# Mutating a nanobody against a glycoside hydrolase domain

The target is a glycoside hydrolase family 3 N-terminal domain-containing protein from Actinomycetes.

Target sequence: PTAVAQGNLSTSTLKHDAETWGHQLKKAGVNLNLAPVLDTVPKHFGNNPPIGDLDREYGHTTGRVRTHGLAYAAGMTAAGVDVTVKHFPGLGRVHGNTDTTAGVTDTTTTRHDSYLAPYAAAVKAGAPFVMMSTAIYRRIDPSHPAAFSRTIVTGMLRGDLGFRGVVISDDLGAARQVAKYSVGDRAVDFVKAGGDMVLTVDAGQAKTMTAALLKRARNNAGFEKKVNAAALLVLRAKQARGLL

Starting nanobody, numbered sequentially: QVQLVESGGGLVQAGGSLRLSCAASGRTSRIQTTGWFRQAQGKEREFVATIWKALNLPYYTNSVKGRFTISRDDATNTVYLQMNSLKPEDTAIYYCAASRIIVPPFLIEEEYFDYWGQGTQVTVSS

Computed backbone of the complex, before any changes:
């Protein structure tokens, strides 16, 4: 069922159902789920293509999103599937879909916004993965998509919220929001901002992205340290699931 | 910079054993991955085994699992490859390689390795 429909269940029912779904995923060989969505879409916001228009939100208040997103995460975790809360710092207040539209900008969210509360709660609960939005957040860093913003990734997610797990990107392969960046720069800029794991729907880009990361690391000791720190976080996540 | 010197190669009959050594000198503190590649006559150089300084984890290509063991001696900055149950198909020049990054298991390729040794010949007679 949709996240909207899941938002109408009791949290105990949702946790139970998510555990059942998690066992099904694990039986199929899946150990990382790119869910739950913790983006809050305000009631009467209007057109919200990435989330609200697709029924991907648990509700219209941060409280409902928090309680139901965490219930889902707890169920998946109980089944042995790592969760990814997404799309930090939030896609519930944009009027374009970053996959299909360039220049997608959130004009409302601030650095200490109340809409970050579901993410703060998930971090406190030990969420192992956070996925970054690629939208631009005008009131936080108007110059960079969130995934490429050191202010947002390192300052807010790592610093303000204290997240110590794996930061994964939203799609950097085909998304129109990042099309103006070269394939290599998408990977480099994400890691520079504090990201750990690049997601791309275009497998053919992996070699280009890897070459760009290696070239930068060879020429910059600070970046080399970031690459090794990112790799270690991914290895630790695999170790925690017995995958090493 | 870093210099890698291999030793321990030679001629051995099938079923025998050899122990290869890779001694590292220079600025070795930044090395995160050390490993072995091999190149048989007329073939491309291929991955054999690596060991990561972080978590001290080894990783092996499928054809050598259970027969080869990679290990580190931190006191001497030396990495070893113990090769048991050798087969004629193991005949190759064996190269030690090192990287300043943690090279991920499924993407171990020559381009990720910064430093290379001169190679040591291993010949396994039938």
């Amino acid at each position: 069922p949709t996240a909207v429909a899941q938002g109408n269940l009791s949290t105990s029912t949702l946790k139970h159902d998510a555990e059942t779904w998690g066992h099904q995923l694990k039986k199929a060989g899946v150990n990382l789920n790119l869910a739950p969505v913790l983006d809050t879409v305000p009631k009467h916001f209007g057109n919200n293509p990435p989330i609200g228009d697709l029924d991907r939100e648990y509700g219209h208040t941060t409280g409902r999103v928090r309680t139901h997103g965490l219930a889902y995460a707890a169920g998946m975790t109980a089944a042995g599937v790592d969760v990814t809360v997404k799309h930090f710092p939030g896609l519930g207040r944009v009027h374009g879909n970053t996959d299909t539209t360039a220049g997608v900008t959130d004009t409302t969210t601030t650095r200490h916004d109340s809409y970050l509360a579901p993410y703060a709660a998930a971090v406190k609960a030990g969420a192992p993965f956070v996925m970054m939005s690629t939208a631009i957040y005008r009131r936080i860093d108007p110059s960079h998509p969130a995934a490429f913003s050191r202010t947002i990734v390192t300052g807010m997610l790592r610093g303000d919220l204290g997240f110590r797990g794996v930061v994964i990107s939203d799609d950097l392969g085909a998304a129109r929001q990042v099309a103006k960046y070269s394939v290599g720069d998408r990977a480099v800029d994400f890691v520079k901002a504090g990201g750990d794991m690049v997601l791309t729907v275009d497998a053919g880009q992996a070699k280009t992205m890897t070459a760009a990361l290696l070239k930068r690391a060879r020429n910059n000791a600070g970046f080399e340290k970031k690459v090794n720190a990112a790799a270690l976080l991914v290895l630790r996540a695999k170790q925690a699931r017995g995958l090493l | 910079q870093v210099q890698l010197v291999e030793s321990g190669g030679g001629l051995v009959q099938a079923g025998g054993s050899l122990r290869l050594s890779c001694a590292a000198s220079g600025r070795t503190s930044r090395i995160q991955t050390t490993g072995w590649f091999r190149q048989a006559q007329g073939k491309e150089r291929e991955f054999v085994a690596t060991i990561w300084k972080a978590l001290n984890l080894p990783y092996y290509t499928n054809s050598v699992k259970g027969r080869f063991t990679i290990s580190r001696d931190d006191a001497t900055n030396t990495v070893y490859l113990q090769m048991n149950s050798l087969k004629p198909e193991d005949t190759a020049i064996y190269y030690c390689a090192a990287s300043r990054i943690i090279v991920p298991p499924f993407l171990i390729e020559e381009e990720y390795f910064d430093y290379w040794g001169q190679g040591t010949q291993v010949t396994v007679s039938s």

All structures and mutation effects here come from computational prediction, not measurement.

## Step 1: I101L

In the binder's CDR3, I101 rests against target L214. What does I101L do?

Prediction: The mutation is predicted to be helpful and is kept. Leucine lightly brushes target L214, A217, E224, V227 and N228, so its shape may suit this helical surface better.

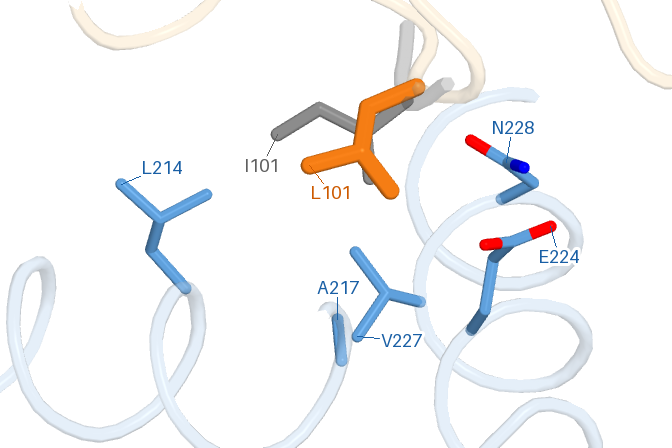
I101L beside target L214, A217, E224, V227 and N228, with the old side chain gray, the new one orange and target residues blue. Only one of the repeated predictions is pictured each time, with dashes for its possible hydrogen bonds; a bond that most other predictions lack is treated as absent in the text.

## Step 2: R30L/Y112M

Binder R30, in CDR1, forms a salt bridge with target E224, while Y112, in CDR3, lies against target T210 and L214. How does R30L/Y112M fare?

Prediction: The pair is predicted to be harmless but is not adopted. L30 finds no lasting partner, and M112 retains L214. New contacts, from binder W52 to target L244 and binder I102 to target L235, may offset the losses.

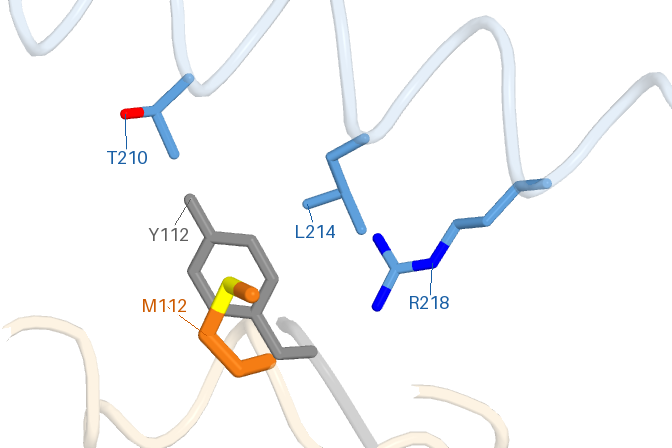
Y112M with target T210, L214 and R218.

## Step 3: L101N

Binder L101 grazes the target from L214 to N228. What follows from L101N?

Prediction: This is computed to be strongly unfavorable, so leucine stays. Asparagine contacts target L214, but binder L55 and I102 both lose target L232, despite gains elsewhere. A polar amide probably suits this partly nonpolar site poorly.

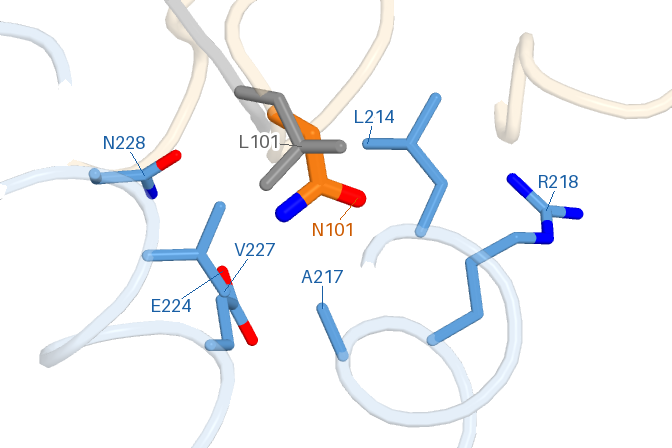
L101N with target L214, A217, R218, E224, V227 and N228.

## Step 4: F106E/L107N

In CDR3, F106 has no consistent target partner, and L107 leans on target T210. What about F106E/L107N?

Prediction: The result is computed to be favorable, and both mutations carry forward. E106 forms a salt bridge with target K238, while N107 only skims T210. Binder W52, A54 and I102 gain target L244, L232 and L235, respectively. The charge pairing is a plausible cause, though neither mutation is tested alone.

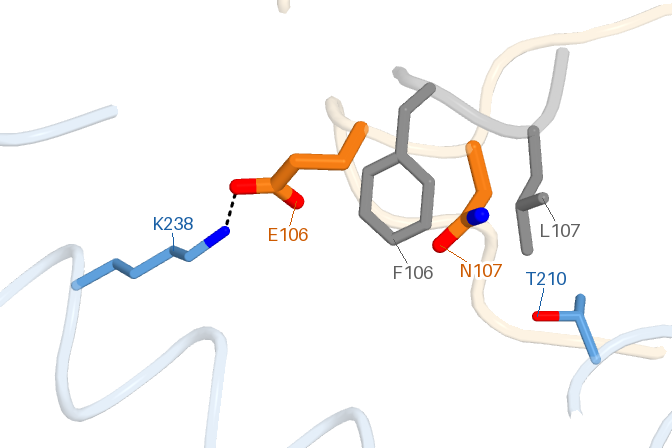
F106E/L107N with target T210 and K238.

## Step 5: P105A/E111P

In CDR3, P105 sits against target L244, and E111 makes a backbone hydrogen bond to target R218. How does P105A/E111P compare with the best design so far?

Prediction: The pair is predicted to be harmful and is dropped. P111 preserves the hydrogen bond, but A105 and binder L57 lose L244, and binder A54 loses target L232. Removing one proline and adding another may reshape the loop.

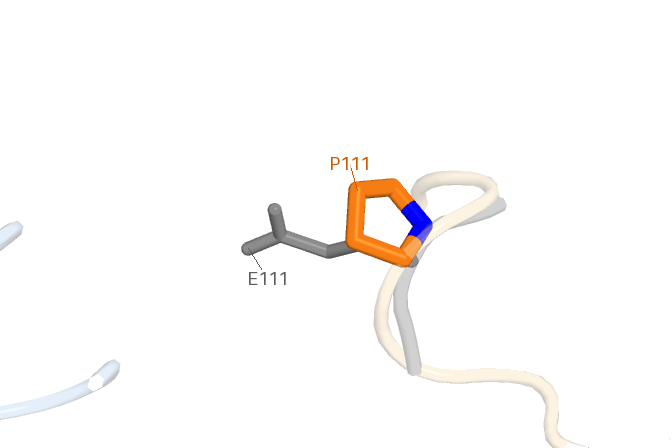
E111P, with no target residue near enough to draw.

## Step 6: I102P/E106G

CDR3 residue I102 hydrogen-bonds through its backbone to target N228 and nestles against N228, A231, L232 and L235. Binder E106 pairs with target K238. What happens with I102P/E106G?

Prediction: These mutations are predicted to be severely harmful and are discarded. The model cannot place the binder reliably. Proline lacks a backbone NH and glycine cannot form a salt bridge, so either could contribute.

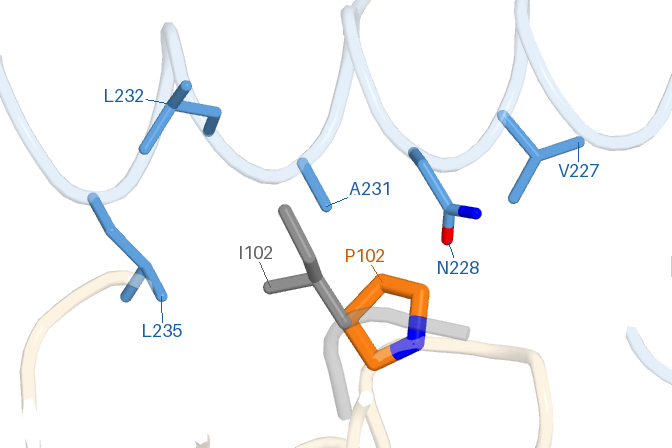
I102P with target V227, N228, A231, L232 and L235.

## Step 7: R30G

Binder R30 still pairs with target E224. What is the effect of R30G?

Prediction: Removing the side chain is predicted to be harmless, with no gain, so R30 remains. Glycine makes no stable contact. The bridge may be dispensable because binder R100 also pairs with E224.

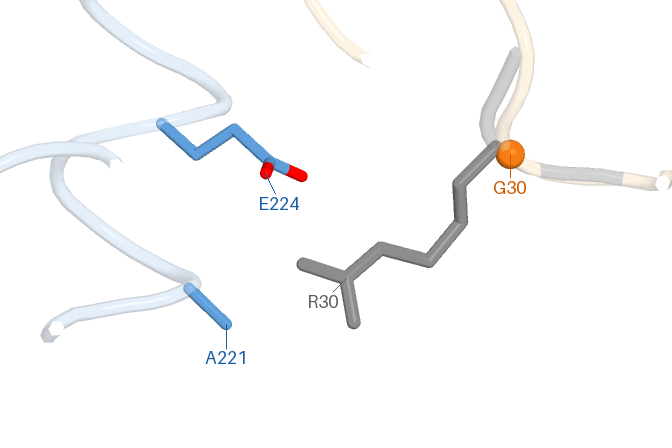
R30G with target A221 and E224.

## Step 8: L57Q/I102F

L57, in CDR2, touches target L244, and binder I102 covers target N228, A231, L232 and L235. Where does L57Q/I102F lead?

Prediction: The combination is computed to be unfavorable and is set aside. Q57 retains L244 and adds a hydrogen bond to target Q239. F102 keeps its backbone bond but loses A231, and binder R100 no longer packs against target E224. The ring may be too bulky, although Q57 could also be responsible.

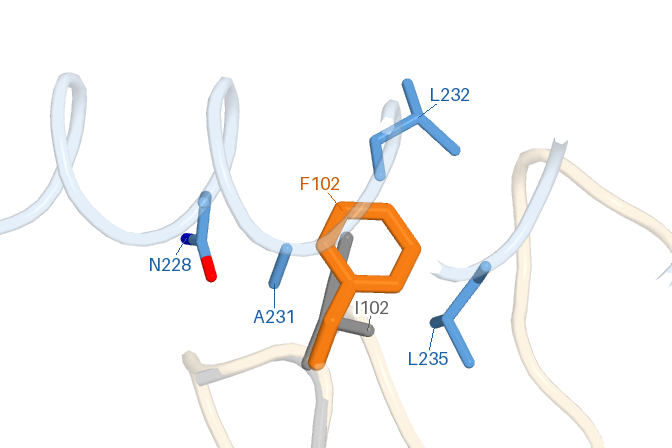
I102F with target N228, A231, L232 and L235.

## Step 9: F113L

F113, in CDR3, only just reaches target R218. Does F113L matter?

Prediction: The change is computed to be neutral and is not kept. Leucine has no persistent target contact, suggesting that the ring's glancing touch adds little.

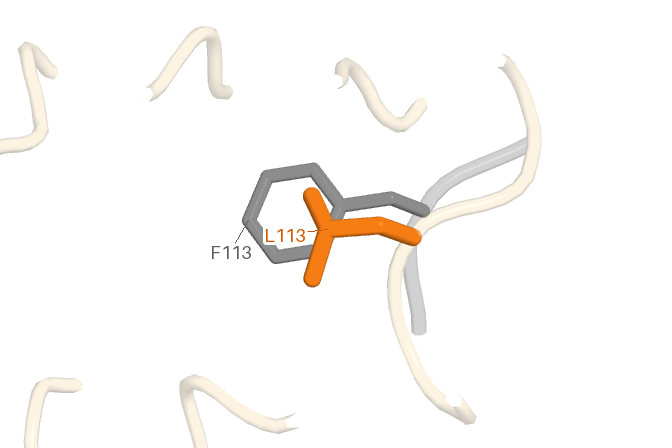
F113L, with no target residue in drawing range.

## Step 10: Y112R

Binder Y112 lies on target T210 and L214. How does Y112R perform?

Prediction: Arginine is predicted to be harmless, though no improvement, and tyrosine stays. R112 holds on to L214, probably through the nonpolar stretch of its long side chain.

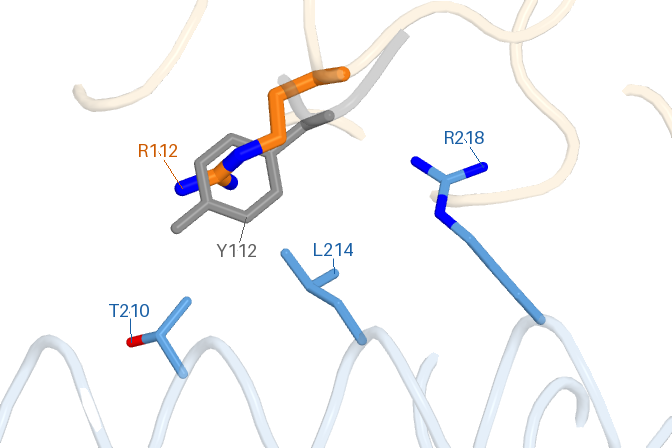
Y112R with target T210, L214 and R218.

## Step 11: Y112D

With binder Y112 again against target T210 and L214, what does Y112D do?

Prediction: Aspartate is predicted to be harmful and is rejected. It scarcely reaches L214. Unlike tyrosine, methionine or arginine, it is probably too short to cover that leucine, and it brings a charge close to the nonpolar surface.

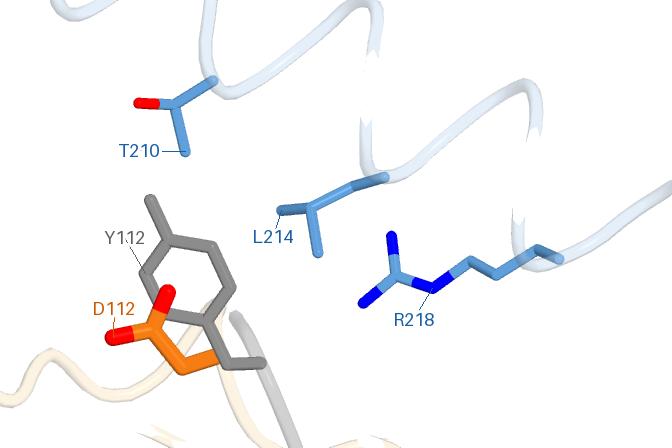
Y112D with target T210, L214 and R218.

## Step 12: L55I

L55, in CDR2, contacts target L232 and L235. What comes of L55I?

Prediction: The swap is computed to be neutral, leaving the best design so far unchanged. Isoleucine loses L232 but retains L235, which may be enough nonpolar contact here.

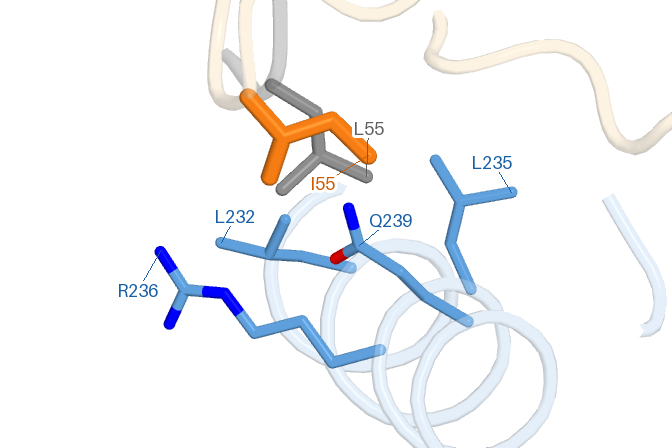
L55I with target L232, L235, R236 and Q239.

## Step 13: P104L

P104, in CDR3, makes faint contact with target L235. How about P104L?

Prediction: This mutation is computed to be favorable and carries forward. Leucine settles against target V234 and L235, probably covering the hydrophobic patch more fully. Binder L57 gains target Q239 and binder Y59 gains target L244, while some other contacts, including binder I102's with L235, lapse.

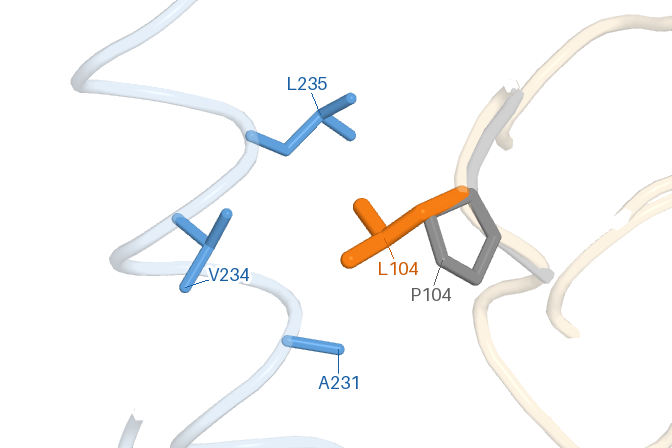
P104L with target A231, V234 and L235.

## Step 14: Y59M/L104W

Y59, in CDR2, now meets target L244, and binder L104 meets target V234 and L235. What does Y59M/L104W bring?

Prediction: The pair is computed to be highly unfavorable and is dropped. M59 loses its contact. W104 retains V234 and L235 and reaches target K238, but binder E106 loses its bridge to that lysine, and binder P105 loses L244. Tryptophan may crowd the site, though its effect cannot be separated from Y59M.

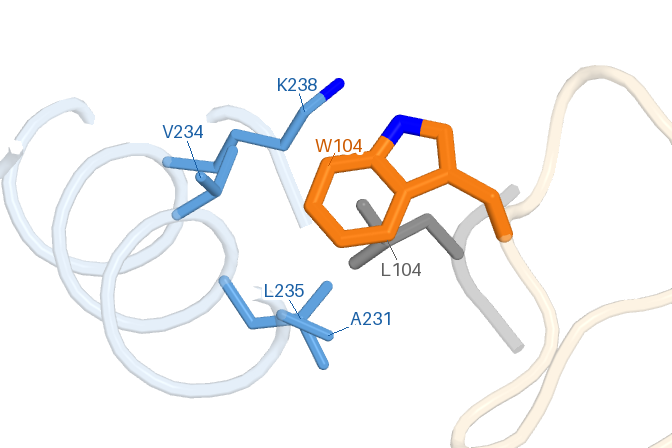
L104W with target A231, V234, L235 and K238.

## Step 15: Y112M

Binder Y112 now hydrogen-bonds to target T210 and rests on target L214. What does Y112M do alone?

Prediction: It is predicted to be harmless but is not adopted. Methionine gives up the hydrogen bond and keeps L214, suggesting that nonpolar coverage matters more.

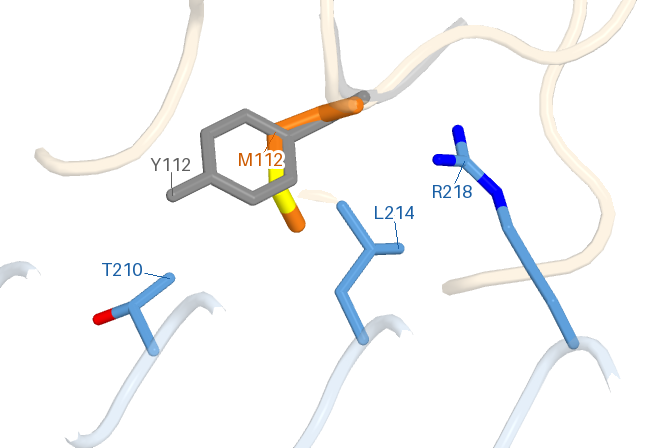
Y112M with target T210, L214 and R218.

## Step 16: R30K

Binder R30 remains paired with target E224. How does R30K compare?

Prediction: Lysine is computed to be neutral, and arginine is retained. Despite its charge, K30 forms no lasting contact, again suggesting that this bridge is optional.

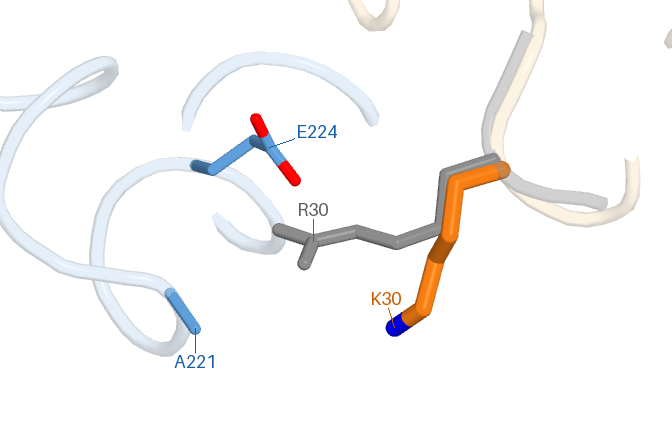
R30K with target A221 and E224.

## What the predictions favor

The best design overall comes from step 13 and carries I101L/P104L/F106E/L107N. It is predicted to be far better than the start, with a confidently modelled interface.

Final sequence: QVQLVESGGGLVQAGGSLRLSCAASGRTSRIQTTGWFRQAQGKEREFVATIWKALNLPYYTNSVKGRFTISRDDATNTVYLQMNSLKPEDTAIYYCAASRLIVLPENIEEEYFDYWGQGTQVTVSS

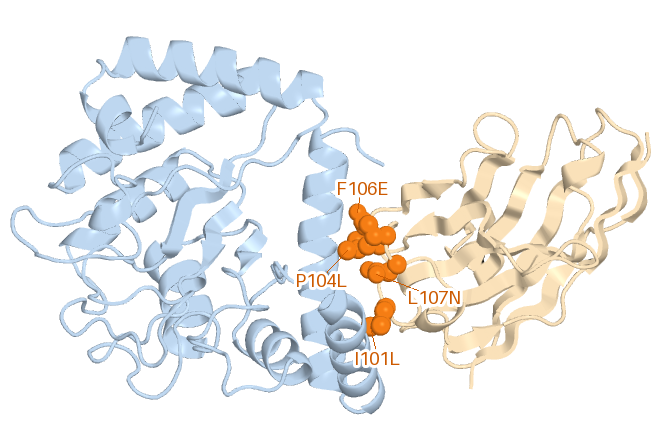
The final complex, with the target pale blue, the binder pale orange and the mutated side chains as orange spheres.

The predictions favor nonpolar coverage of the target's helical face. Binder I102 covers target A231 and L232 and hydrogen-bonds through its backbone to N228, while binder L104 covers target V234 and L235. Binder W52, L55, Y59 and P105 extend this coverage over target L232, L235 and L244. At binder position 101, leucine is preferred to isoleucine, and 112 needs a side chain long enough to lie on target L214.

Complementary charges accompany this packing: binder E106 with target K238, binder R100 with target E224, and binder D114 with target R218, although the last two are never mutated. Binder positions 30 and 113 tolerate the substitutions tried.

The predictions argue against asparagine at binder 101 and aspartate at 112. They also suggest caution with large rings at 102 or 104, with adding or removing prolines at 102, 105 or 111, and with losing E106 or Y59, though all of that evidence comes from paired mutations.